The target was a DUF4440 domain-containing protein from Pseudonocardia.

Target sequence: MSAAPRTPVEIDASGTDAEIVAVLTRLAAAWRAADAAAYGAEFTEDATYVVFNGIVLRGRAAIADAHAMLWKGPLAGSRMDPPRTEDLTVRRLRPDVAHVVVEAGGVTLDGQQSGATDRASTVSFVFVHDDDVWRIAAFQNTRRTQ

Starting minibinder sequence: GLSRELKRELFRDFIDQYMDDAREFLEDPFASEAERERMKSLARFYGERGRPFLTEEQLEIVRRVLRR

Folding the sequences together gives this model.
């Protein structure tokens, strides 16, 4: 007789990983398209978003508005790549909550060589599952220092 | 909309980085056309939408880039 089955969280983990990767893929596509509404839609309505310099954006609307503005100026032409598997850690904390860390997270500016800048980041997310959808409830961007 | 204070804090580090890049650009006689257009595009952005967040010294840098 094997050990008792793991909790329902374990059964959902592989499906959860795929759904979380899908969210991150759509997030990257929204960034590349400079689509603030699509970008914001991946967040919960009351999400918190900690920018690389410590500023906190509160709520889906603020997250979308800030990115719309940045994409017209300092982040114009930038891209975010979907995470590679080796850079992604997904931890199911509860059946409806996942903590996600991407160690090579960050954006590349148009005309910049990949990996040539100090914009490399470690980013973390808290995902929540509600109404059959995973969304980002919290985001933290920490730029790596040299 | 974002408050003026939040916009100021959001742009602060982007502005500082741009000013360093712009100073370097202004001293580079060999800057590419693509680099020149990028520097001027950002100068227009900061000179129009970012103006309330710039010091007088930073505004002068913006003007110098636009004249180049």
């Amino acid at each position: 007789m094997s050990a008792a089955p793991r909790t329902p969280v374990e059964i959902d983990a592989s499906g959860t990983d795929a759904e979380i990767v899908a969210v991150l893929t759509r997030l990257a596509a929204a960034w590349r398209a400079a689509d603030a509404a699509a970008y914001g839609a991946e967040f919960t309505e009351d999400a918190t978003y900690v920018v690389f310099n410590g500023i906190v954006l509160r709520g889906r609307a603020a997250i979308a508005d800030a990115h719309a503005m940045l994409w017209k100026g300092p982040l114009a032409g930038s891209r975010m790549d979907p995470p590679r598997t080796e850079d992604l850690t997904v931890r199911r904390l509860r059946p409806d909550v996942a903590h996600v860390v991407v160690e090579a997270g960050g954006v590349t500016l148009d005309g910049q060589q990949s990996g040539a800048t100090d914009r490399a980041s470690t980013v973390s997310f808290v995902f929540v599952h509600d109404d059959d959808v995973w969304r980002i409830a919290a985001f933290q961007n920490t730029r790596r220092t040299q | 909309g974002l408050s003026r204070e939040l916009k100021r804090e959001l742009f602060r580090d982007f502005i500082d980085q741009y000013m360093d890049d712009a100073r370097e650009f202004l001293e580079d006689p060999f800057a590419s056309e693509a680099e020149r257009e990028r520097m001027k595009s950002l100068a227009r952005f900061y000179g129009e939408r970012g103006r309330p967040f710039l010091t007088e010294e930073q505004l002068e840098i913006v003007r110098r880039v636009l004249r180049r």

Every complex described here was modeled, so structures and binding outcomes alike are predictions, not measurements.

Round 1 introduced p.Glu9Asp, p.Phe11His and p.Phe14Trp into the binder's first helix, and the model rated the variant far less likely to bind than the starting design, its parent. Originally, Glu9 hydrogen-bonded to target Asn53 through a backbone contact, while Phe11 and Phe14 together covered target Phe52, Met69, Leu70, Pro74 and Leu75. The variant could not be placed reliably. A polar histidine or bulky tryptophan may have suited that hydrophobic patch poorly.

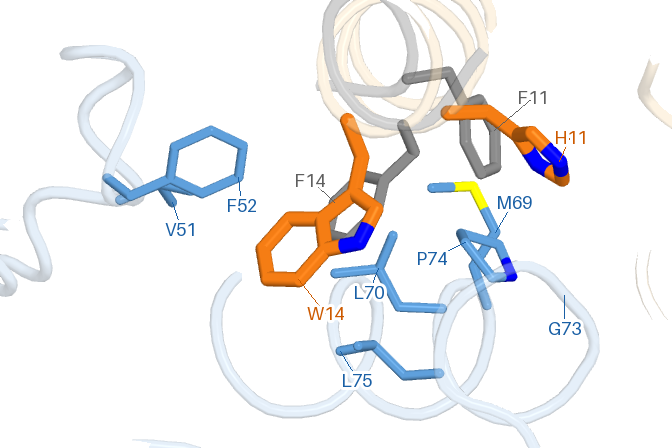
Binder p.Phe14Trp and p.Phe11His, with old side chains gray, new ones orange, and target residues, including Phe52, Leu70 and Pro74, blue. Here and below, any dashes link polar atoms that lie close in one sampled model; the text counts only contacts that most of the models share.

Round 2 combined p.Leu2Met, p.Arg38Gly and p.Leu42Phe, making predicted binding much less likely. In the parent, Leu2 in the N-terminal loop lay against target Ala62, Asp65, Ala66 and Met69, and Leu42 in the second helix rested on target Gly73. No dependable complex emerged. Glycine could have loosened that helix, or either leucine replacement could have spoiled the fit.

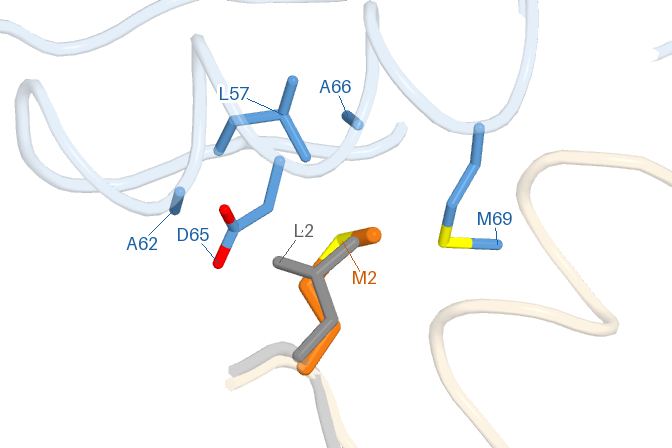
Binder p.Leu2Met beside target Ala62, Asp65, Ala66 and Met69.

With p.Leu10Met, p.Phe11Leu and p.Leu42Phe, the round 3 design was less likely to bind, by the model. Binder Met10 reached target Ile55 and Met69 but gave up Val51, Leu11 missed target Leu70, and Phe42 met target Pro74 instead of Gly73. The hydrogen bond from binder Glu9 also disappeared. Keeping these side chains hydrophobic was apparently insufficient, suggesting that shape mattered too.

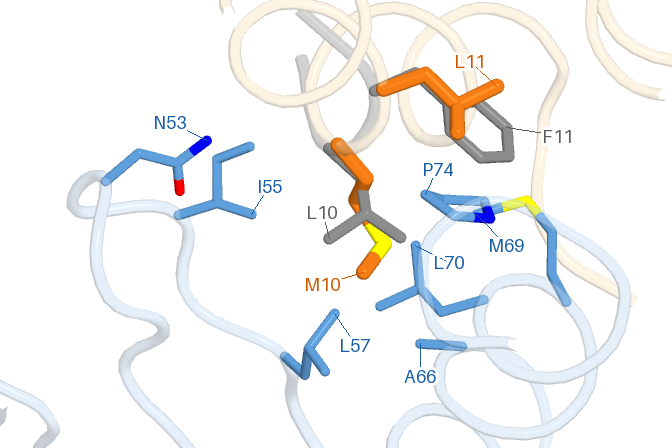
Binder p.Leu10Met and p.Phe11Leu among target Ile55, Ala66, Met69 and Leu70.

Round 4 tried p.Phe11Val, p.Asp13Gln and p.Gln17Ala, and the modeled likelihood of binding fell sharply. Binder Asp13 had touched target Phe52 and hydrogen-bonded to Asn53, whereas binder Gln17 had no lasting partner. The new contacts could not be established, but valine was plausibly too short to span the surface that Phe11 had covered.

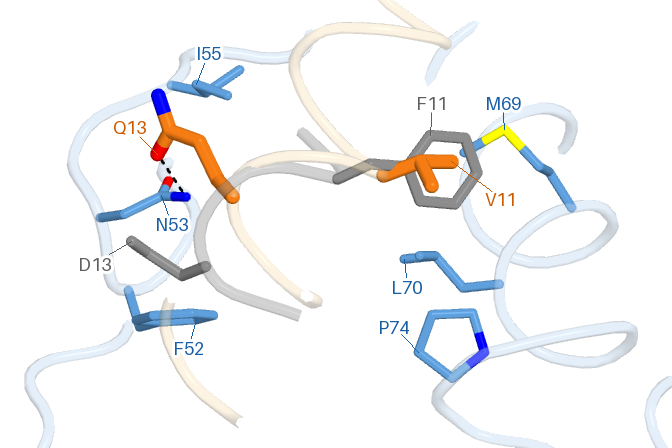
Binder p.Asp13Gln and p.Phe11Val near target Phe52, Asn53, Met69 and Leu70.

Round 5 paired p.Phe14Tyr with p.Arg49Asp, giving a design that the model found more likely to bind. Binder Tyr14 kept the ring's contacts with target Phe52, Leu70, Pro74 and Leu75. In the second helix, Arg49 had held a positive charge near target Lys72, which Asp49 only grazed. Relief of that repulsion was a reasonable explanation, although neither substitution was tested alone. Both were carried forward in the new parent.

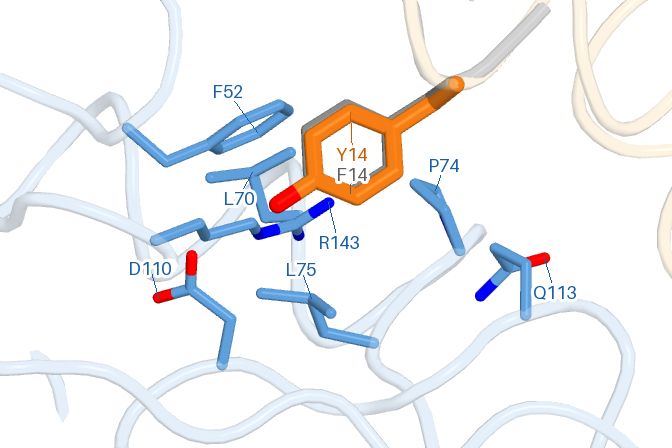
Binder p.Phe14Tyr with target Phe52, Leu70, Pro74 and Leu75.

In round 6, p.Ile15Arg and p.Thr55Ser left the binder far less likely to bind in the model. Neither Ile15, in its first helix, nor Thr55, in a loop, had consistently touched the target, and the variant's placement was uncertain. The contacts did not explain this loss, though arginine might have disturbed the binder's own packing.

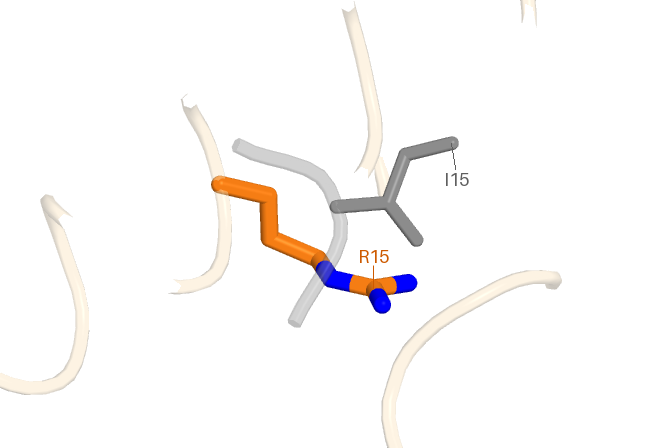
Binder p.Ile15Arg, with no target residue near enough to draw.

Round 7 brought p.Leu2His, p.Gln17Val and p.Asp49Thr, and the model judged binding much less likely. Binder Leu2 had nestled against target Ala62, Asp65 and Ala66, while the other two positions only skimmed the target. Histidine may have been a poor partner for the nonpolar alanines, but without a trustworthy complex the cause remained open.

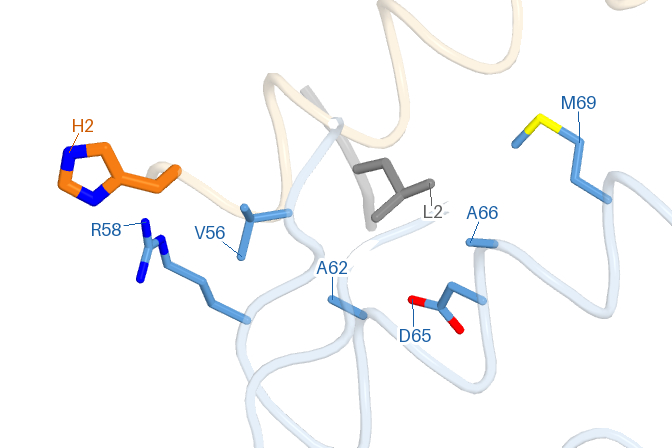
Binder p.Leu2His, overlaid on the parent's pose, near target Ala62, Asp65 and Ala66.

The round 8 variant, carrying p.Glu9Tyr and p.Phe11Trp, was predicted to be far less likely to bind. Binder Glu9 had engaged target Asn53 and Ile55, and Phe11 had fitted against target Met69, Leu70 and Pro74. The model found no convincing arrangement for the replacements. Both added aromatic bulk, which may have exceeded the available room.

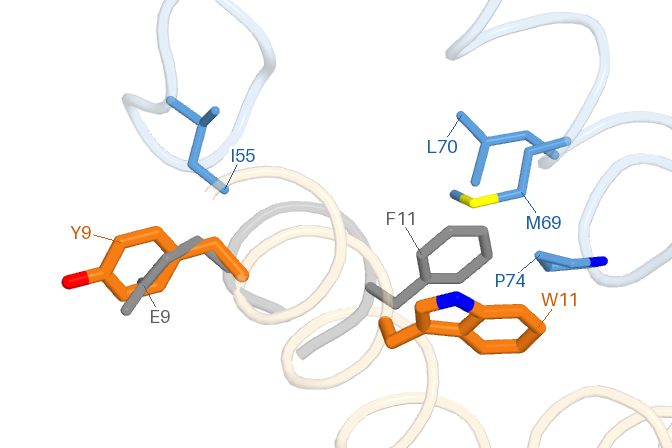
Binder p.Phe11Trp and p.Glu9Tyr alongside target Ile55, Met69, Leu70 and Pro74.

Round 9 tested p.Leu6Val, p.Phe11Ile and p.Arg38Ile. By the model, binding became much less likely. Binder Val6 retained only a glancing contact with target Ile55, and Ile11 failed to reach target Leu70. The binder shifted, bringing Leu10 onto target Met69 and Ile38 just within reach of target Gln113, Ala116 and Thr117. These additions apparently could not replace the original fit.

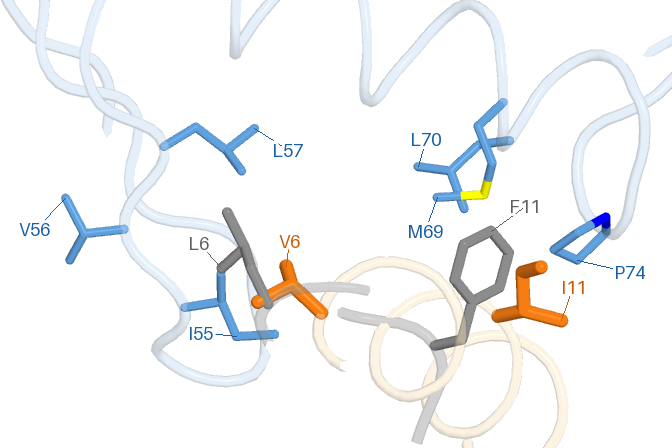
Binder p.Phe11Ile and p.Leu6Val with target Ile55, Leu57, Met69 and Leu70.

For round 10, p.Leu10Phe accompanied p.Phe11Ile, and the predicted chance of binding dropped steeply. Binder Phe10 kept target Val51, Ala66 and Leu70 and added Met69, but Ile11 made no stable contact and Glu9 lost its hydrogen bond. A salt bridge appeared between binder Asp49 and target Lys72, yet it seemingly could not offset the disruption along the first helix.

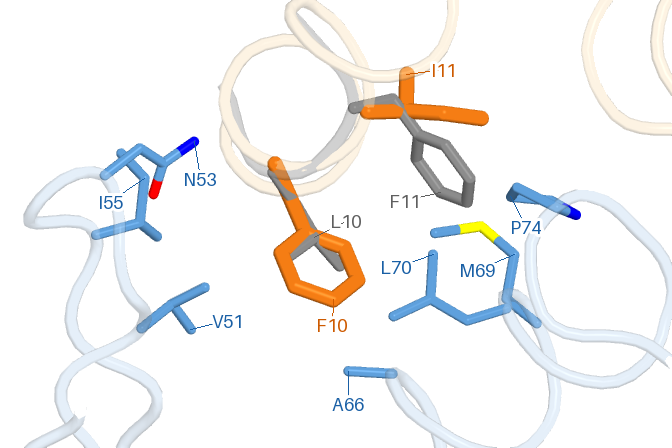
Binder p.Leu10Phe and p.Phe11Ile beside target Val51, Ala66, Met69 and Leu70.

Round 11 introduced p.Asp13Pro, p.Glu35Arg and p.Gly50Leu, and the result was more likely to bind, by the model. Binder Pro13 stayed against target Phe52 without aspartate's hydrogen bond to Asn53. In the second helix, Arg35 had no regular target partner and Leu50 brushed target Met69. Elsewhere, binder Gly1 gained a backbone hydrogen bond to target Asp65, Leu6 settled onto target Leu57, and Asp49 onto target Lys72, although Tyr14 lost target Leu75. Proline's nonpolar ring may have suited Phe52, and replacing glycine may have steadied the second helix, but their effects could not be separated. All three substitutions entered the parent.

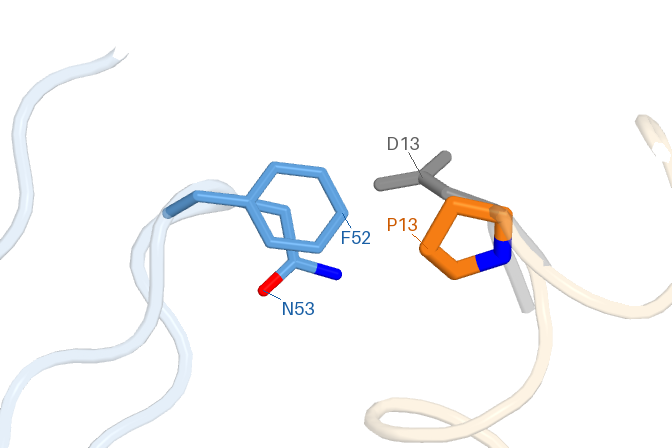
Binder p.Asp13Pro next to target Phe52 and Asn53.

After p.Gly1His and p.Pro13Trp in round 12, modeled binding was about as likely as before. Binder His1 leaned against target Asp65 in place of the earlier hydrogen bond, and Trp13 touched target Arg143 as well as Phe52. Binder Arg38 also gained a hydrogen bond to the backbone of target Ala76. Position 13 seemed to have room for a large ring, but the added contacts brought no net benefit, and the parent was retained.

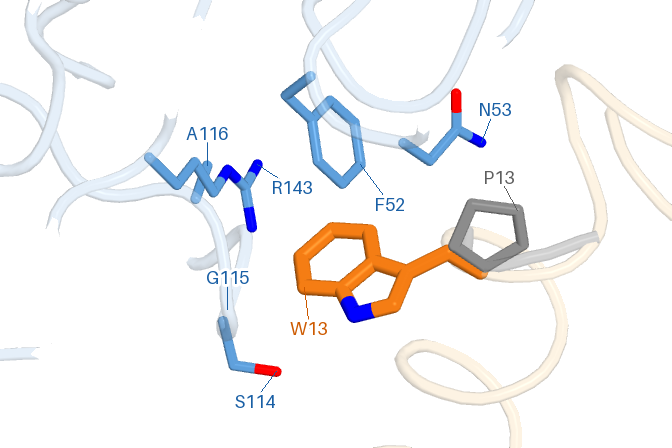
Binder p.Pro13Trp near target Phe52, Asn53 and Arg143.

Round 13 combined p.Asp20Ser, p.Met39Gln and p.Asp49Glu, leaving the predicted likelihood of binding essentially unchanged. Binder positions 20 and 39 stayed off the interface. The parent's Asp49 formed a salt bridge with target Lys72, whereas Glu49 made only light contact with Lys72 and Met69, and binder Phe45 gained target Met69. The bridge therefore looked dispensable here. The parent stayed as it was.

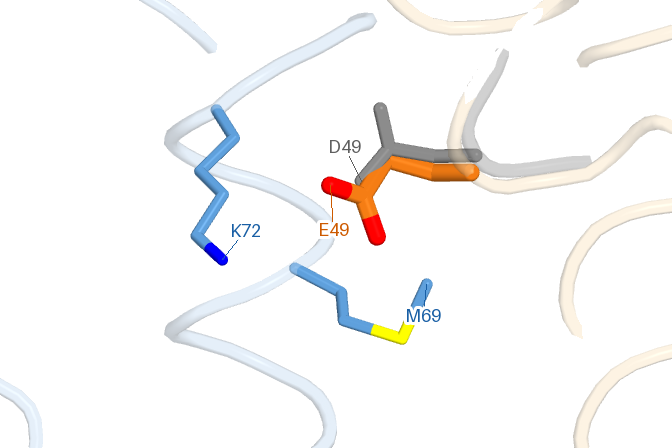
Binder p.Asp49Glu with target Met69 and Lys72.

Round 14 applied p.Phe11Leu, p.Arg38His and p.Asp49Asn, which the model found made binding far less likely. Binder Leu11 lost target Leu70, and Asn49 disengaged from target Lys72. Binder Arg38 had hydrogen-bonded to the backbone of target Pro74, but His38 lay against target Gln112. Meanwhile, binder Gly1 lost its hydrogen bond, and Leu10 exchanged target Val51 and Ala66 for Ile55, Leu57 and Met69. This widespread rearrangement may explain the size of the drop.

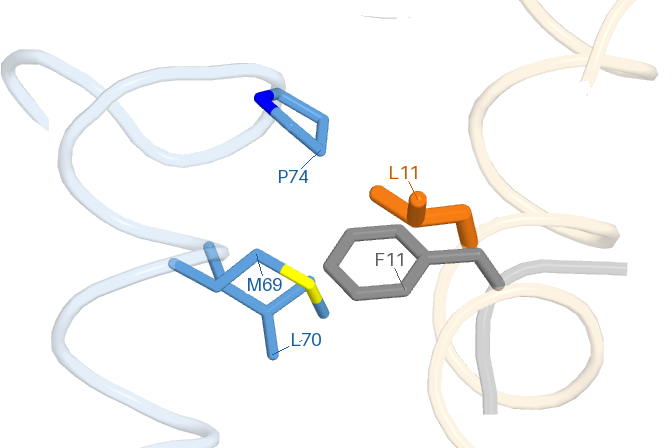
Binder p.Phe11Leu beside target Met69, Leu70 and Pro74.

In round 15 came p.Arg38Phe and p.Phe45Gln, and a design much less likely to bind, according to the model. Binder Phe45 had covered target Lys72, Gly73 and Pro74, where a helix gave way to a loop. The variant had no reliable placement. Glutamine would offer less nonpolar surface there, and a phenylalanine side chain could not reproduce arginine's hydrogen bond, so either might have contributed.

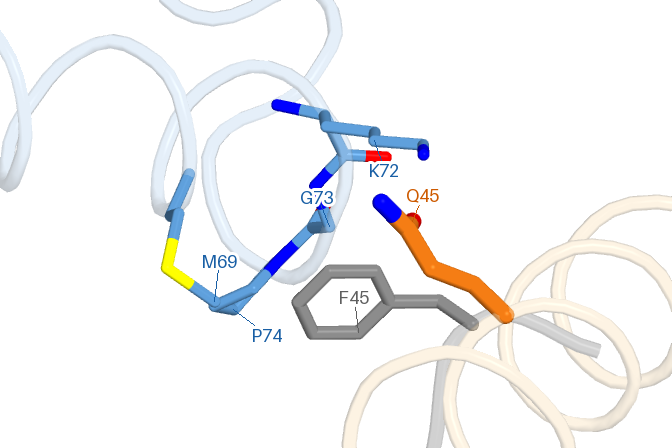
Binder p.Phe45Gln, superimposed on the parent's pose, near target Lys72, Gly73 and Pro74.

Round 16 used p.Leu10Arg, p.Arg38Leu and p.Leu50Ile, and binding was predicted to be far less likely. Binder Leu10 had sat against target Val51 and Ala66, nonpolar neighbors that could not compensate a buried charge. That was a plausible cause, but Arg38's hydrogen-bonding side chain was also removed, and the complex was too uncertain to inspect.

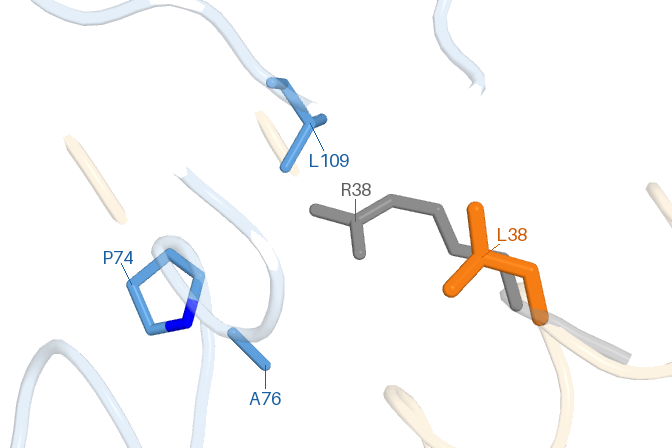
Binder p.Arg38Leu, laid onto the parent's pose, with target Pro74, Ala76 and Leu109.

With p.Phe11Leu and p.Tyr46Phe, round 17 produced a binder that the model rated less likely to bind. Its Leu11 held target Met69 but lost Leu70 and Pro74, and Phe46 lacked tyrosine's faint contact with target Pro74. Binder Asp49 separated from target Lys72, while Leu10 gained target Met69 and Tyr14 regained target Leu75. Reduced coverage at position 11 again offered a likely explanation.

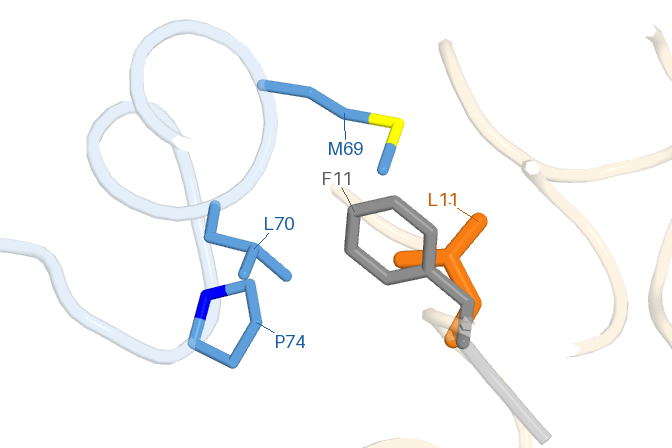
Binder p.Phe11Leu with target Met69, Leu70 and Pro74.

The best design overall was the parent from round 11, carrying p.Asp13Pro, p.Phe14Tyr, p.Glu35Arg, p.Arg49Asp and p.Gly50Leu. By the model, it was far more likely to bind than the starting design, and its interface was predicted with confidence.

Final minibinder sequence: GLSRELKRELFRPYIDQYMDDAREFLEDPFASEARRERMKSLARFYGEDLRPFLTEEQLEIVRRVLRR

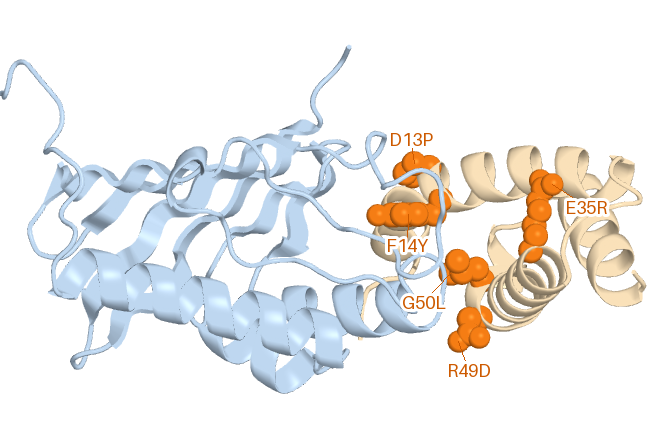
The whole final complex, with the target pale blue, the binder pale orange, and side chains that differ from the start as orange spheres.

Taken together, the predictions favored a binder whose first helix fitted closely onto a mostly hydrophobic surface. That meant leucine at position 10 against target Val51 and Ala66, phenylalanine at 11 across target Met69, Leu70 and Pro74, and tyrosine or phenylalanine at 14 against target Phe52, Leu70 and Pro74. Every variant that replaced Leu10 or Phe11 fared worse, although each also carried other substitutions.

Around this center, the favored binder kept Leu2 against the target's helix, Leu6 on target Leu57, and Glu9 by target Asn53 and Ile55. Its second helix brought Arg38, Leu42 and Phe45 to the target's Gly73 and Pro74 loop. Binder position 13 accepted proline or tryptophan against target Phe52, and position 49 accepted either acidic residue near target Lys72.

The predictions argued against smaller, polar or bulkier replacements for binder Phe11, and more tentatively against a charge at position 10, a positive charge facing target Lys72, or loss of the ring at position 45. They also gave reason to be careful with residues off the interface, and to preserve the central hydrophobic fit before adding contacts at its edges.